Researcher: The target is an ArsR family transcriptional regulator from Actinomycetes: MDALLTALADPARWRLVSLLAQQPRSVGVLAQLAEARQPQTTKHLQTLERAGLVTSQRTGQRRIYALQATPLRDLAAALSQLADTADQVGGPRATYDRPSERTISGGTSSPRADPSMSHINISGCRGTSRNSRNS

The starting design is an 85-residue minibinder: MSKELKKYLEEFMEVKDHIEDLGEMLDYVNGAYKIAIKEKADESIQEKLSLVAQKLKIYDENGIELSDEQIEKAKDFLIEIYNLV

Predicted complex (target, then binder):
């Protein structure tokens, strides 16, 4: 999980993930589409591959990189569980009351609205605020 | 002056061990050639890069794969260019 989040927390790597979500591509095409230098693109792909987000296969005269959906689905599930836990322990307005009176009653909220709205805005904004992270 | 070409070739050397196919080697040789032209590098360097790029392009256009030995020789060629700039 930590390696996955670290790999996605770079704007250049996020760009590559987005391009690979469209179709598998060679590093040369990825560098061209990202308007980036090829050695740097290769380093980003290695980081993504070590994190399990990307695999590659030599296809004739080219190595083709492809995005792996399973780690992304696992991340989405983990995020949904965090949100559900937050709802269970206090809800939006009850976090400032006596929490021991709000025992877990199994009122798990649906994440259907969250994925759409979260994908539109929140990851990009959070990525910007992480510029002050150590290492 | 060949400042950008030298930097590009330094970056190539950091990743060269992961290069295993013709397409990626051709991309690096073409990238080095374009920089050499832009910086007006020594004509012998431009000519060497052009000739190797043409050879690799012919292999690419004819669907011919490079052997591991040929890939290593192409890497050695770019290392040689680095030592000349």
């Amino acid at each position: 999980m930590d390696a996955l989040l670290t790999a996605l927390a770079d704007p250049a790597r996020w760009r590559l993930v987005s391009l690979l979500a469209q179709q598998p591509r060679s590093v040369g095409v990825l560098a061209q589409l990202a308007e980036a230098r090829q050695p740097q693109t290769t380093k980003h792909l290695q980081t993504l591959e070590r994190a399990g987000l990307v695999t590659s296969q030599r296809t004739g005269q080219r190595r083709i990189y492809a995005l792996q959906a399973t780690p992304l689905r696992d991340l989405a599930a983990a995020l949904s569980q965090l949100a559900d836990t937050a709802d269970q322990v206090g809800g939006p307005r009850a976090t400032y009351d006596r929490p021991s009176e709000r025992t877990i009653s199994g009122g798990t909220s649906s994440p259907r609205a969250d994925p759409s709205m979260s994908h539109i805005n929140i990851s990009g904004c959070r990525g910007t605020s992480r510029n002050s992270r150590n290492s | 002056m060949s400042k950008e070409l030298k930097k590009y070739l330094e970056e190539f050397m950091e990743v060269k061990d992961h290069i295993e196919d013709l397409g990626e080697m051709l991309d690096y040789v073409n990238g080095a050639y374009k920089i050499a032209i832009k910086e007006k590098a020594d004509e012998s360097i431009q000519e060497k890069l052009s000739l190797v790029a043409q050879k690799l392009k012919i292999y690419d256009e004819n669907g011919i794969e490079l052997s591991d030995e040929q890939i290593e020789k192409a890497k050695d060629f770019l290392i040689e260019i680095y030592n000349l700039v």

Where do they meet?

Modeller: The binder's first two helices cover a mostly helical stretch of the target from Arg37 to Gln46, including Pro39. The binder's loops and neighbouring helix ends meet a positively charged patch of target strands and loop, with Arg58, Gln61, Arg62 and Arg63. All structures and outcomes here are computed, not measured, and real binding may differ.

Researcher: Does the E11L+E65D variant bind less or more avidly than the starting design?

Modeller: Far less avidly, by prediction. Binder Glu11, in helix 1, forms a salt bridge with target Arg37 and rests against Pro39, while binder loop residue Glu65 lies against target Gly60. The variant cannot be placed reliably, so neither edit can be singled out. The starting design remains the current lead.

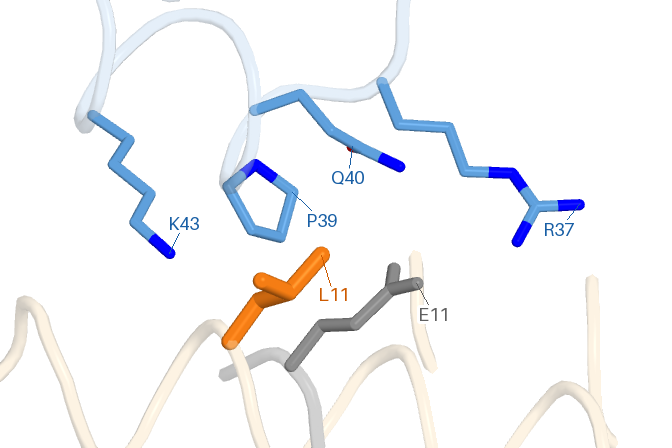
E11L beside target Arg37, Pro39, Gln40 and Lys43, with the old side chain gray, the new one orange and target residues blue. Dashes in these pictures mark polar contacts in a single prediction; the description keeps to bonds found in a majority of the models.

Researcher: After G23T, how well does it bind?

Modeller: Much less well, the model predicts, so glycine stays. Binder Gly23, near the start of helix 2, makes a backbone-to-backbone hydrogen bond with target Gln61. With threonine, no dependable complex emerges. A larger side chain may hinder that close approach.

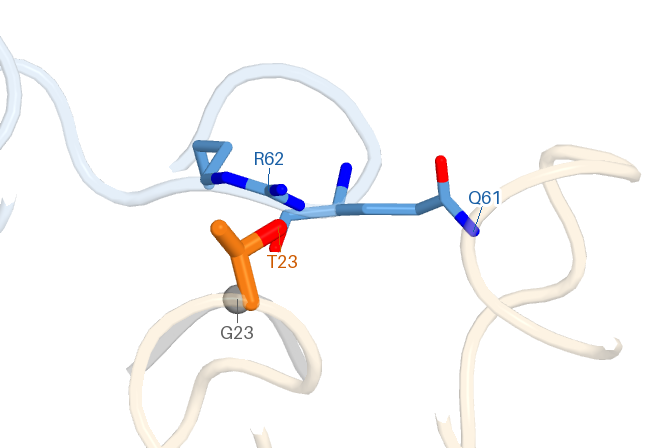
G23T laid onto the earlier pose, beside target Gln61 and Arg62.

Researcher: Does L22Q+Y28W+I64S do anything to binding?

Modeller: Yes, it greatly weakens predicted binding and is dropped. Binder Leu22 and the backbone of Ile64 contact target Gln61, while binder Tyr28, in helix 2, lies against target Gln38 and Pro39. Both halves of the interface change at once, and the variant's position is too uncertain to show which matters.

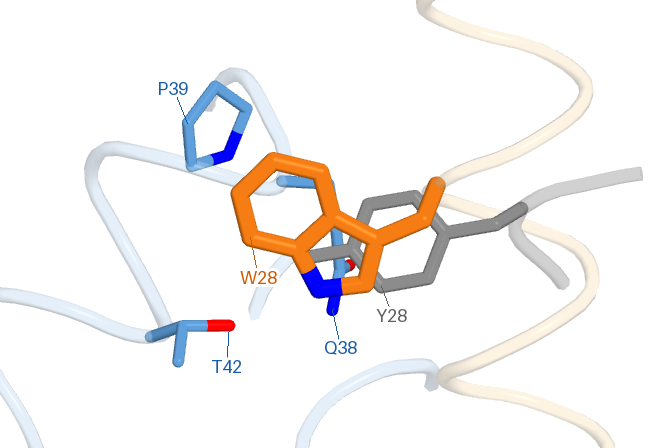
Y28W beside target Gln38, Pro39 and Thr42.

Researcher: Is G31E better, worse or the same as the current lead?

Modeller: Far better, as modelled, and it becomes the current lead. Neither glycine nor glutamate at this helix 2 position contacts the target steadily, so direct contacts don't explain the gain. Elsewhere, binder Leu22 gains a backbone hydrogen bond with target Gln61, and binder Asp68 a salt bridge with target Arg58. Glutamate favors a helix more than glycine does, and its charge may suit this basic site.

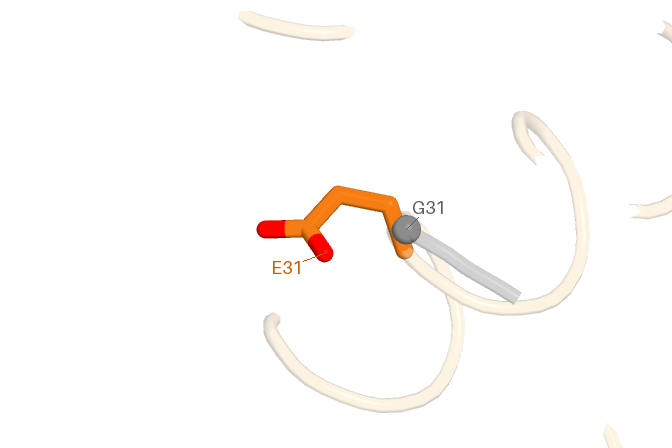
G31E, with no target residue close enough to be drawn.

Researcher: True or false: E11D+H18F+E24D changes binding very little.

Modeller: False; predicted binding improves. Binder residue 11 trades its salt bridge with target Arg37 for a hydrogen bond to Gln40. Binder Phe18 loses histidine's hydrogen bond to target Tyr65 but covers Thr42 as well as Gln46. The shorter binder Asp24 leaves target Val27 and Thr42 to lie against Arg62 and hydrogen-bond to the Arg63 backbone.

Binder Asp21 and Asp27 also gain salt bridges with target Arg58 and Arg62 respectively, though some contacts go, including binder Leu22's new backbone bond. The fit to the arginines may be better, but no edit can take sole credit. All three are carried forward.

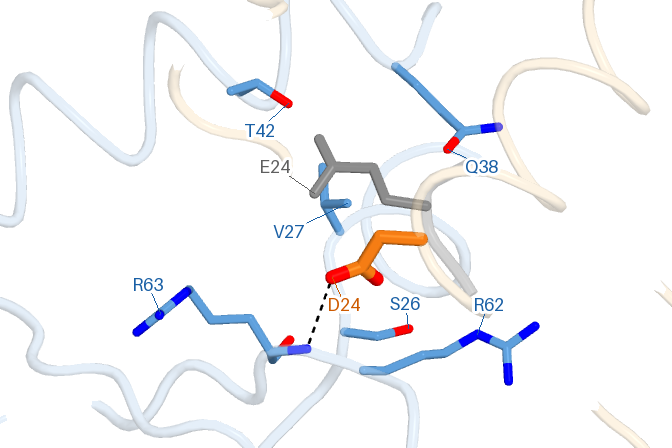
E24D beside target Val27, Thr42, Arg62 and Arg63.

Researcher: Does binding rise after D21L+Y59H?

Modeller: Yes, it is predicted to rise, and both edits join the current lead. In the binder's loop, Leu21 gives up aspartate's salt bridge but still lies against target Arg58, Gln61 and Arg62, and now Arg63 too. Arginine has a hydrocarbon stem that leucine can plausibly cover. Binder residue 59 only grazes target Gln61 either way, and binder Tyr28 gains a hydrogen bond to the target Gln38 backbone.

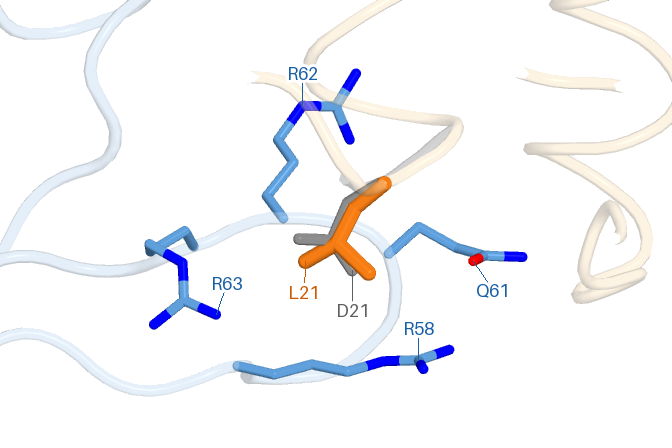
D21L beside target Arg58, Gln61, Arg62 and Arg63.

Researcher: Does the L22Y+E31T variant bind less or more avidly?

Modeller: Far less avidly, in the prediction, so neither edit is kept. In the current lead, binder Glu31 now rests against target Arg37 and Gln38, hydrogen-bonding to the latter's side chain and backbone. The shorter threonine hardly reaches that glutamine. Binder Tyr22 meets target Gln61 much as leucine does. Losing Glu31 looks the likelier cause, though the edits aren't separated.

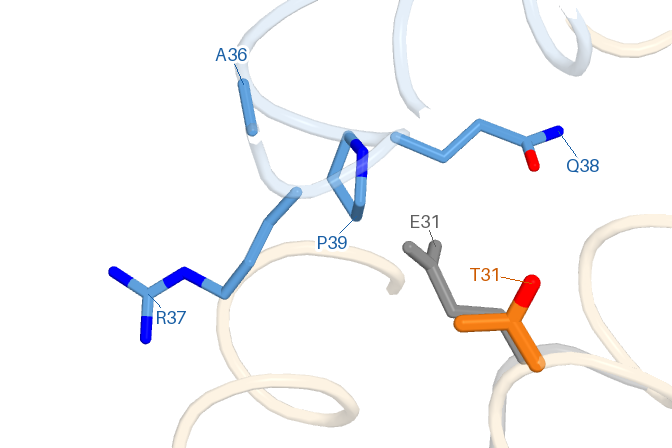
E31T beside target Ala36, Arg37, Gln38 and Pro39.

Researcher: How well does it bind after L21D alone?

Modeller: Less well, by prediction, so leucine stays. Binder Asp21 recovers its salt bridge with target Arg58 but loses contact with Arg63, and binder Asp27, Tyr28 and Glu31 lose hydrogen bonds to target Gln38. This reversal isolates position 21 and suggests that nonpolar coverage is worth more there than a charge pair.

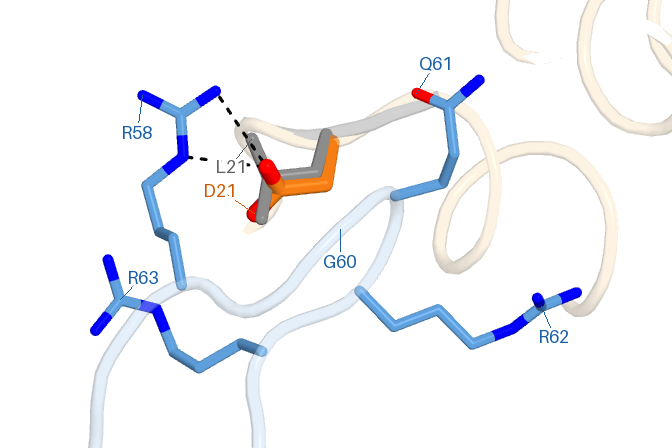
L21D beside target Arg58, Gly60, Gln61, Arg62 and Arg63.

Researcher: Does D24E+E65D affect binding at all?

Modeller: Yes, modelled binding weakens sharply, and the current lead stands. Binder Glu24 keeps aspartate's contacts and adds a backbone bond with target Gln61. The shorter binder Asp65 loses the salt bridge that Glu65 now makes with target Arg58, and binder Ile64 loses its bond to target Gln61. Reach at position 65 may matter, but the extra length at 24 could also contribute.

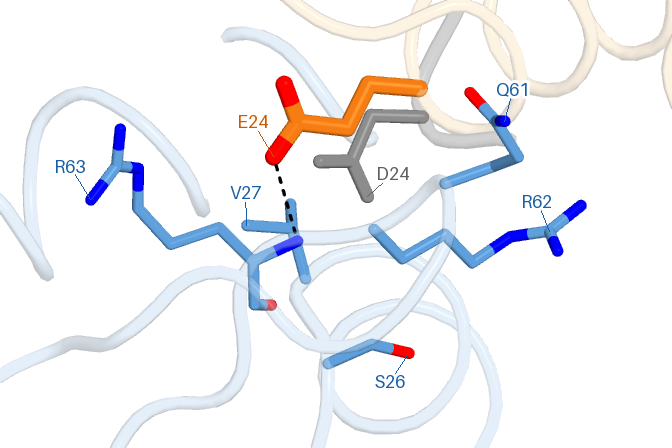
D24E beside target Ser26, Val27, Gln61, Arg62 and Arg63.

Researcher: Is F12R+D24W better, worse or the same?

Modeller: Far worse, as computed, and it is set aside. Binder Phe12, in helix 1, only brushes target Pro39, whereas binder Asp24 fits against target Arg62 and the Arg63 backbone. Tryptophan might crowd that spot, or arginine might unsettle the binder's fold, but there is no trustworthy complex to inspect.

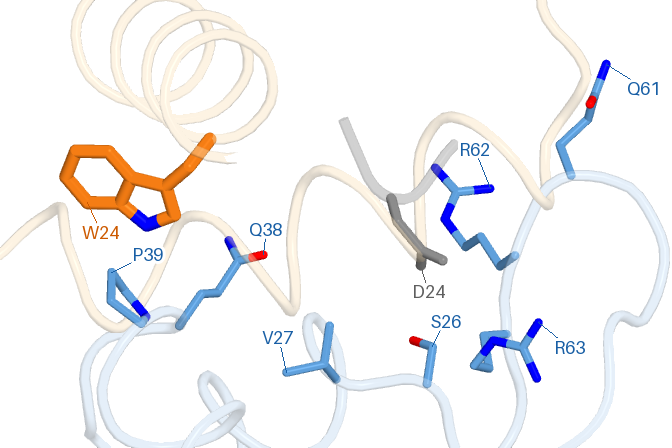
D24W laid onto the earlier pose, near target Val27, Gln38, Arg62 and Arg63.

Researcher: True or false: L21A+D24A+D60L makes little difference.

Modeller: False; predicted binding deteriorates badly, so the edits are discarded. They remove the binder side chains that cover the target's arginine patch, bond to its Arg63 backbone and pair with its Arg62. The model finds no convincing placement, perhaps because so much of that grip goes at once.

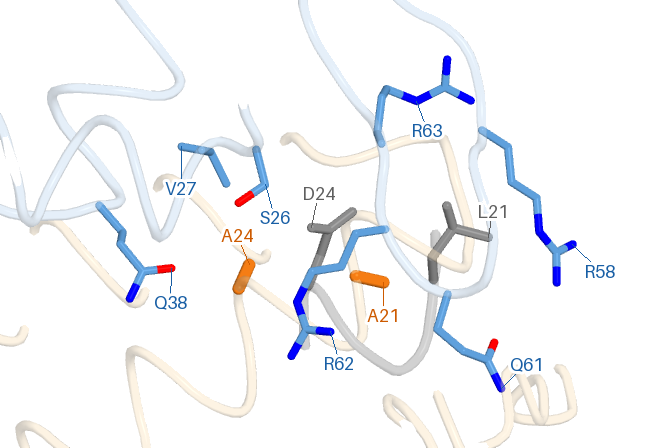
L21A+D24A laid onto the earlier pose, near target Arg58, Gln61, Arg62 and Arg63.

Researcher: Does binding rise after G23Y?

Modeller: No, it is predicted to fall steeply, and glycine stays. Binder Tyr23 keeps glycine's backbone bonds to target Gln61 and Arg62 and lays its ring against both. However, binder Asp60 loses its salt bridge with target Arg62, and binder Ile64 its bond to target Gln61. As with threonine, added bulk seems to disturb the surrounding fit.

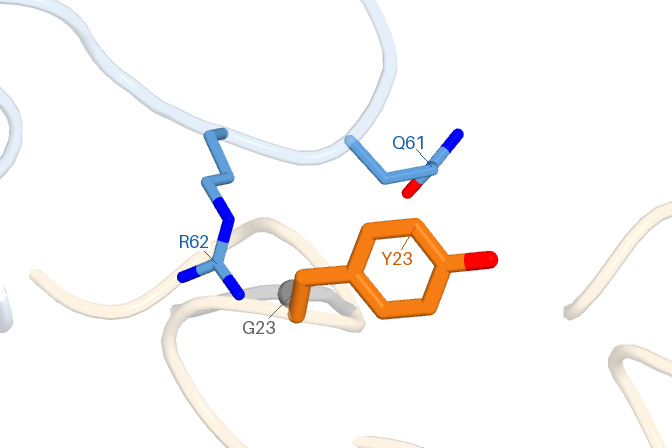
G23Y beside target Gln61 and Arg62.

Researcher: Does G23Q+D27S+Y28S bind less or more avidly than the current lead?

Modeller: Far less avidly, the model expects, and nothing is carried forward. Binder Asp27 pairs with target Arg62, while binder Tyr28 covers target Gln38 and Pro39 and hydrogen-bonds to Thr42. Serine supplies neither charge nor ring, and the variant has no reliable docked position. Still, replacing binder Gly23 might alone explain this.

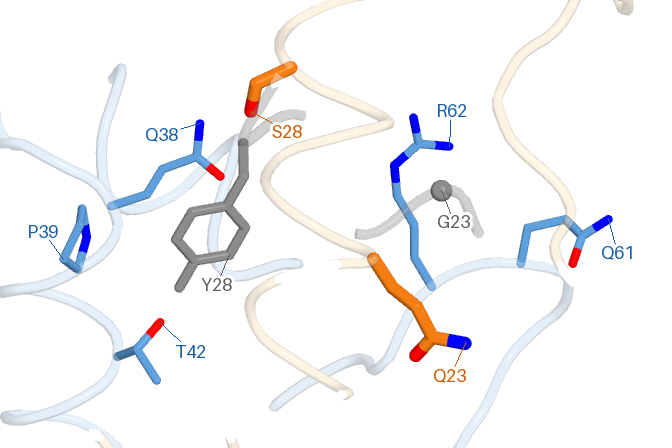
G23Q+Y28S laid onto the earlier pose, beside target Gln38, Pro39, Thr42, Gln61 and Arg62.

Researcher: After L21D+A41L, how well does it bind?

Modeller: Less well, as modelled, so the current lead holds. Binder Asp21 again exchanges contact with target Arg63 for a salt bridge with Arg58, and binder Tyr28 again loses its bond to the target Gln38 backbone. Binder loop residue 41 makes no lasting target contact either way. The result resembles L21D alone.

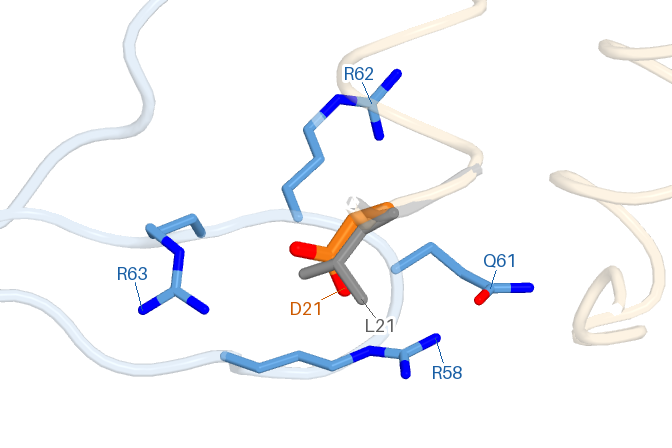
L21D beside target Arg58, Gln61, Arg62 and Arg63.

Researcher: Does E4K+D60E do anything to binding?

Modeller: Not really; it is predicted to be neutral and isn't adopted. Binder Glu60, in helix 3, preserves aspartate's salt bridge with target Arg62. Binder Lys4 loses glutamate's bridge with target Arg37, and binder Tyr8 also leaves that arginine, so these helix 1 contacts appear dispensable.

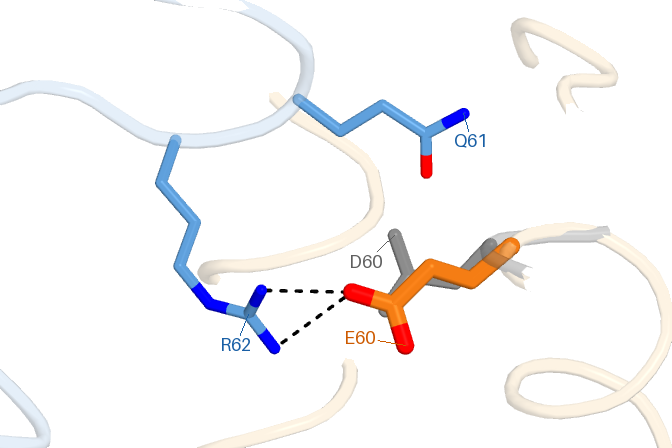
D60E beside target Gln61 and Arg62.

Researcher: Is D60H better, worse or the same?

Modeller: About the same, by prediction, so aspartate remains. Binder His60 gives up the salt bridge with target Arg62 and instead rests against Gln61 and hydrogen-bonds to it. Binder Asp24 gains a backbone bond while Gly23 loses one. The exchanges may roughly cancel.

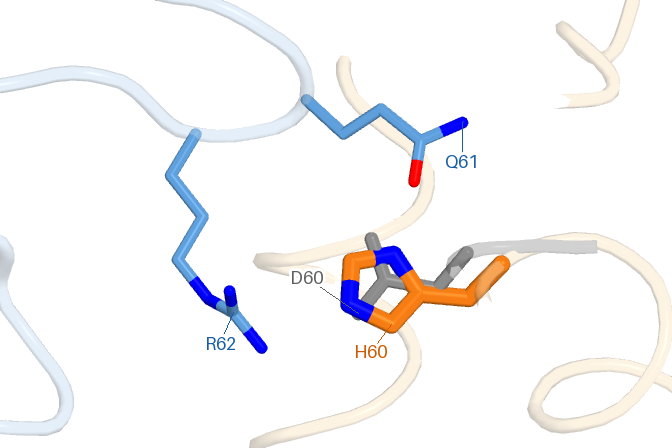
D60H beside target Gln61 and Arg62.

Researcher: True or false: V15E+L26E+E31K changes binding very little.

Modeller: False; computed binding deteriorates greatly, and the variant is dropped. Binder Val15 nestles against target Pro39, Thr42 and Lys43, whereas glutamate leaves Lys43 and hydrogen-bonds to Gln38 and Thr42. Helix 1's contacts rearrange, with binder Tyr8 losing target Arg37 and Pro39. Binder Lys31 loses glutamate's hold on target Arg37 and Gln38, possibly through charge repulsion. Binder residue 26 only skims target Arg62 either way. Any of the edits could contribute.

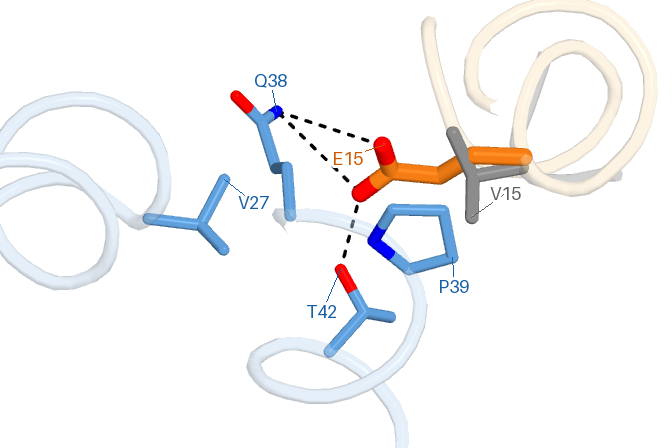
V15E with the old binder laid onto the new pose, beside target Val27, Gln38, Pro39 and Thr42.

Researcher: Does binding rise after F18S+D24N+D60Y?

Modeller: No, the prediction is a large fall, leaving the current lead unchanged. The binder loses the Phe18 ring that covers target Thr42 and Gln46, plus the charges of its Asp24 and Asp60 beside target Arg62. No credible bound arrangement appears. Since D60H is tolerated, losing the charge at 60 is unlikely to be the whole explanation.

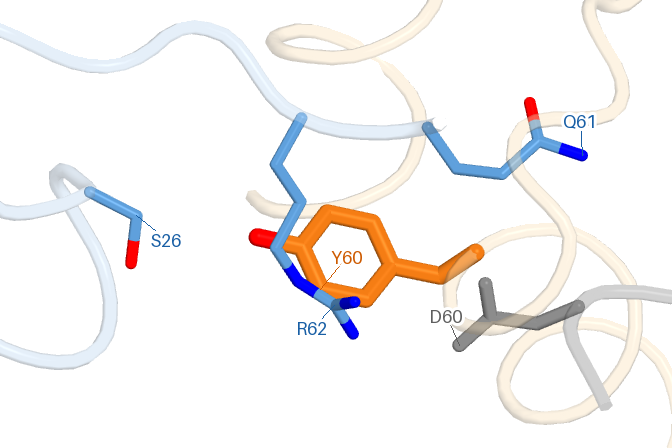
D60Y laid onto the earlier pose, beside target Ser26, Gln61 and Arg62.

Researcher: Which design is best overall?

Modeller: The one carrying E11D+H18F+D21L+E24D+G31E+Y59H. It is predicted to bind far better than the start, with a confidently modelled interface. Its sequence is: MSKELKKYLEDFMEVKDFIELLGDMLDYVNEAYKIAIKEKADESIQEKLSLVAQKLKIHDENGIELSDEQIEKAKDFLIEIYNLV

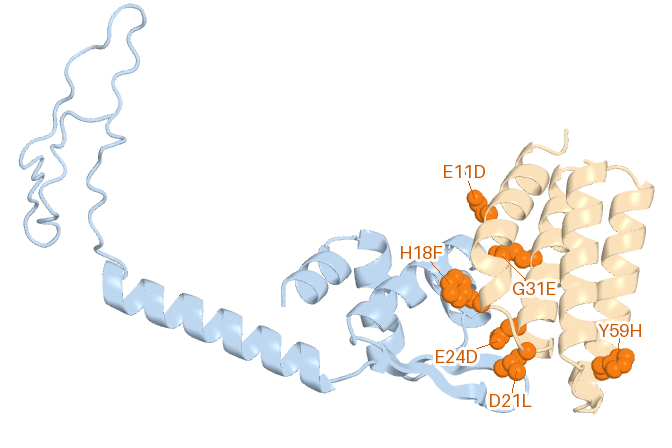
The final complex, with the target pale blue, the binder pale orange and side chains that differ from the start as orange spheres.

Researcher: What does this target want from a binder?

Modeller: At the target's Arg58 to Arg63 patch, the predictions favor a close backbone approach with glycine at binder position 23, and nonpolar leucine over aspartate at 21. Single edits support both. Around them, the favored binder places Asp24 against target Arg62 and Arg63, and pairs its Glu20, Asp27 and Glu65 with the arginines. Glu20 is untested, and the others change only in combinations.

Along target Arg37 to Gln46, the predictions favor glutamate at binder position 31, a large gain by itself. Binder Val15, Phe18 and Tyr28 supply nonpolar and aromatic surface, and Asp11 a hydrogen bond, though their individual shares are unresolved. Binder position 60 accepts glutamate or histidine, and the salt bridge from position 4 seems optional.

The predictions argue against enlarging binder Gly23 or giving up Leu21 for a salt bridge. Less certainly, they also argue against replacing Asp24, shortening Glu65, stripping the aromatic rings, charging position 15, or putting threonine or lysine at 31. This basic site appears to suit acidic side chains where they reach a partner without displacing a close nonpolar fit.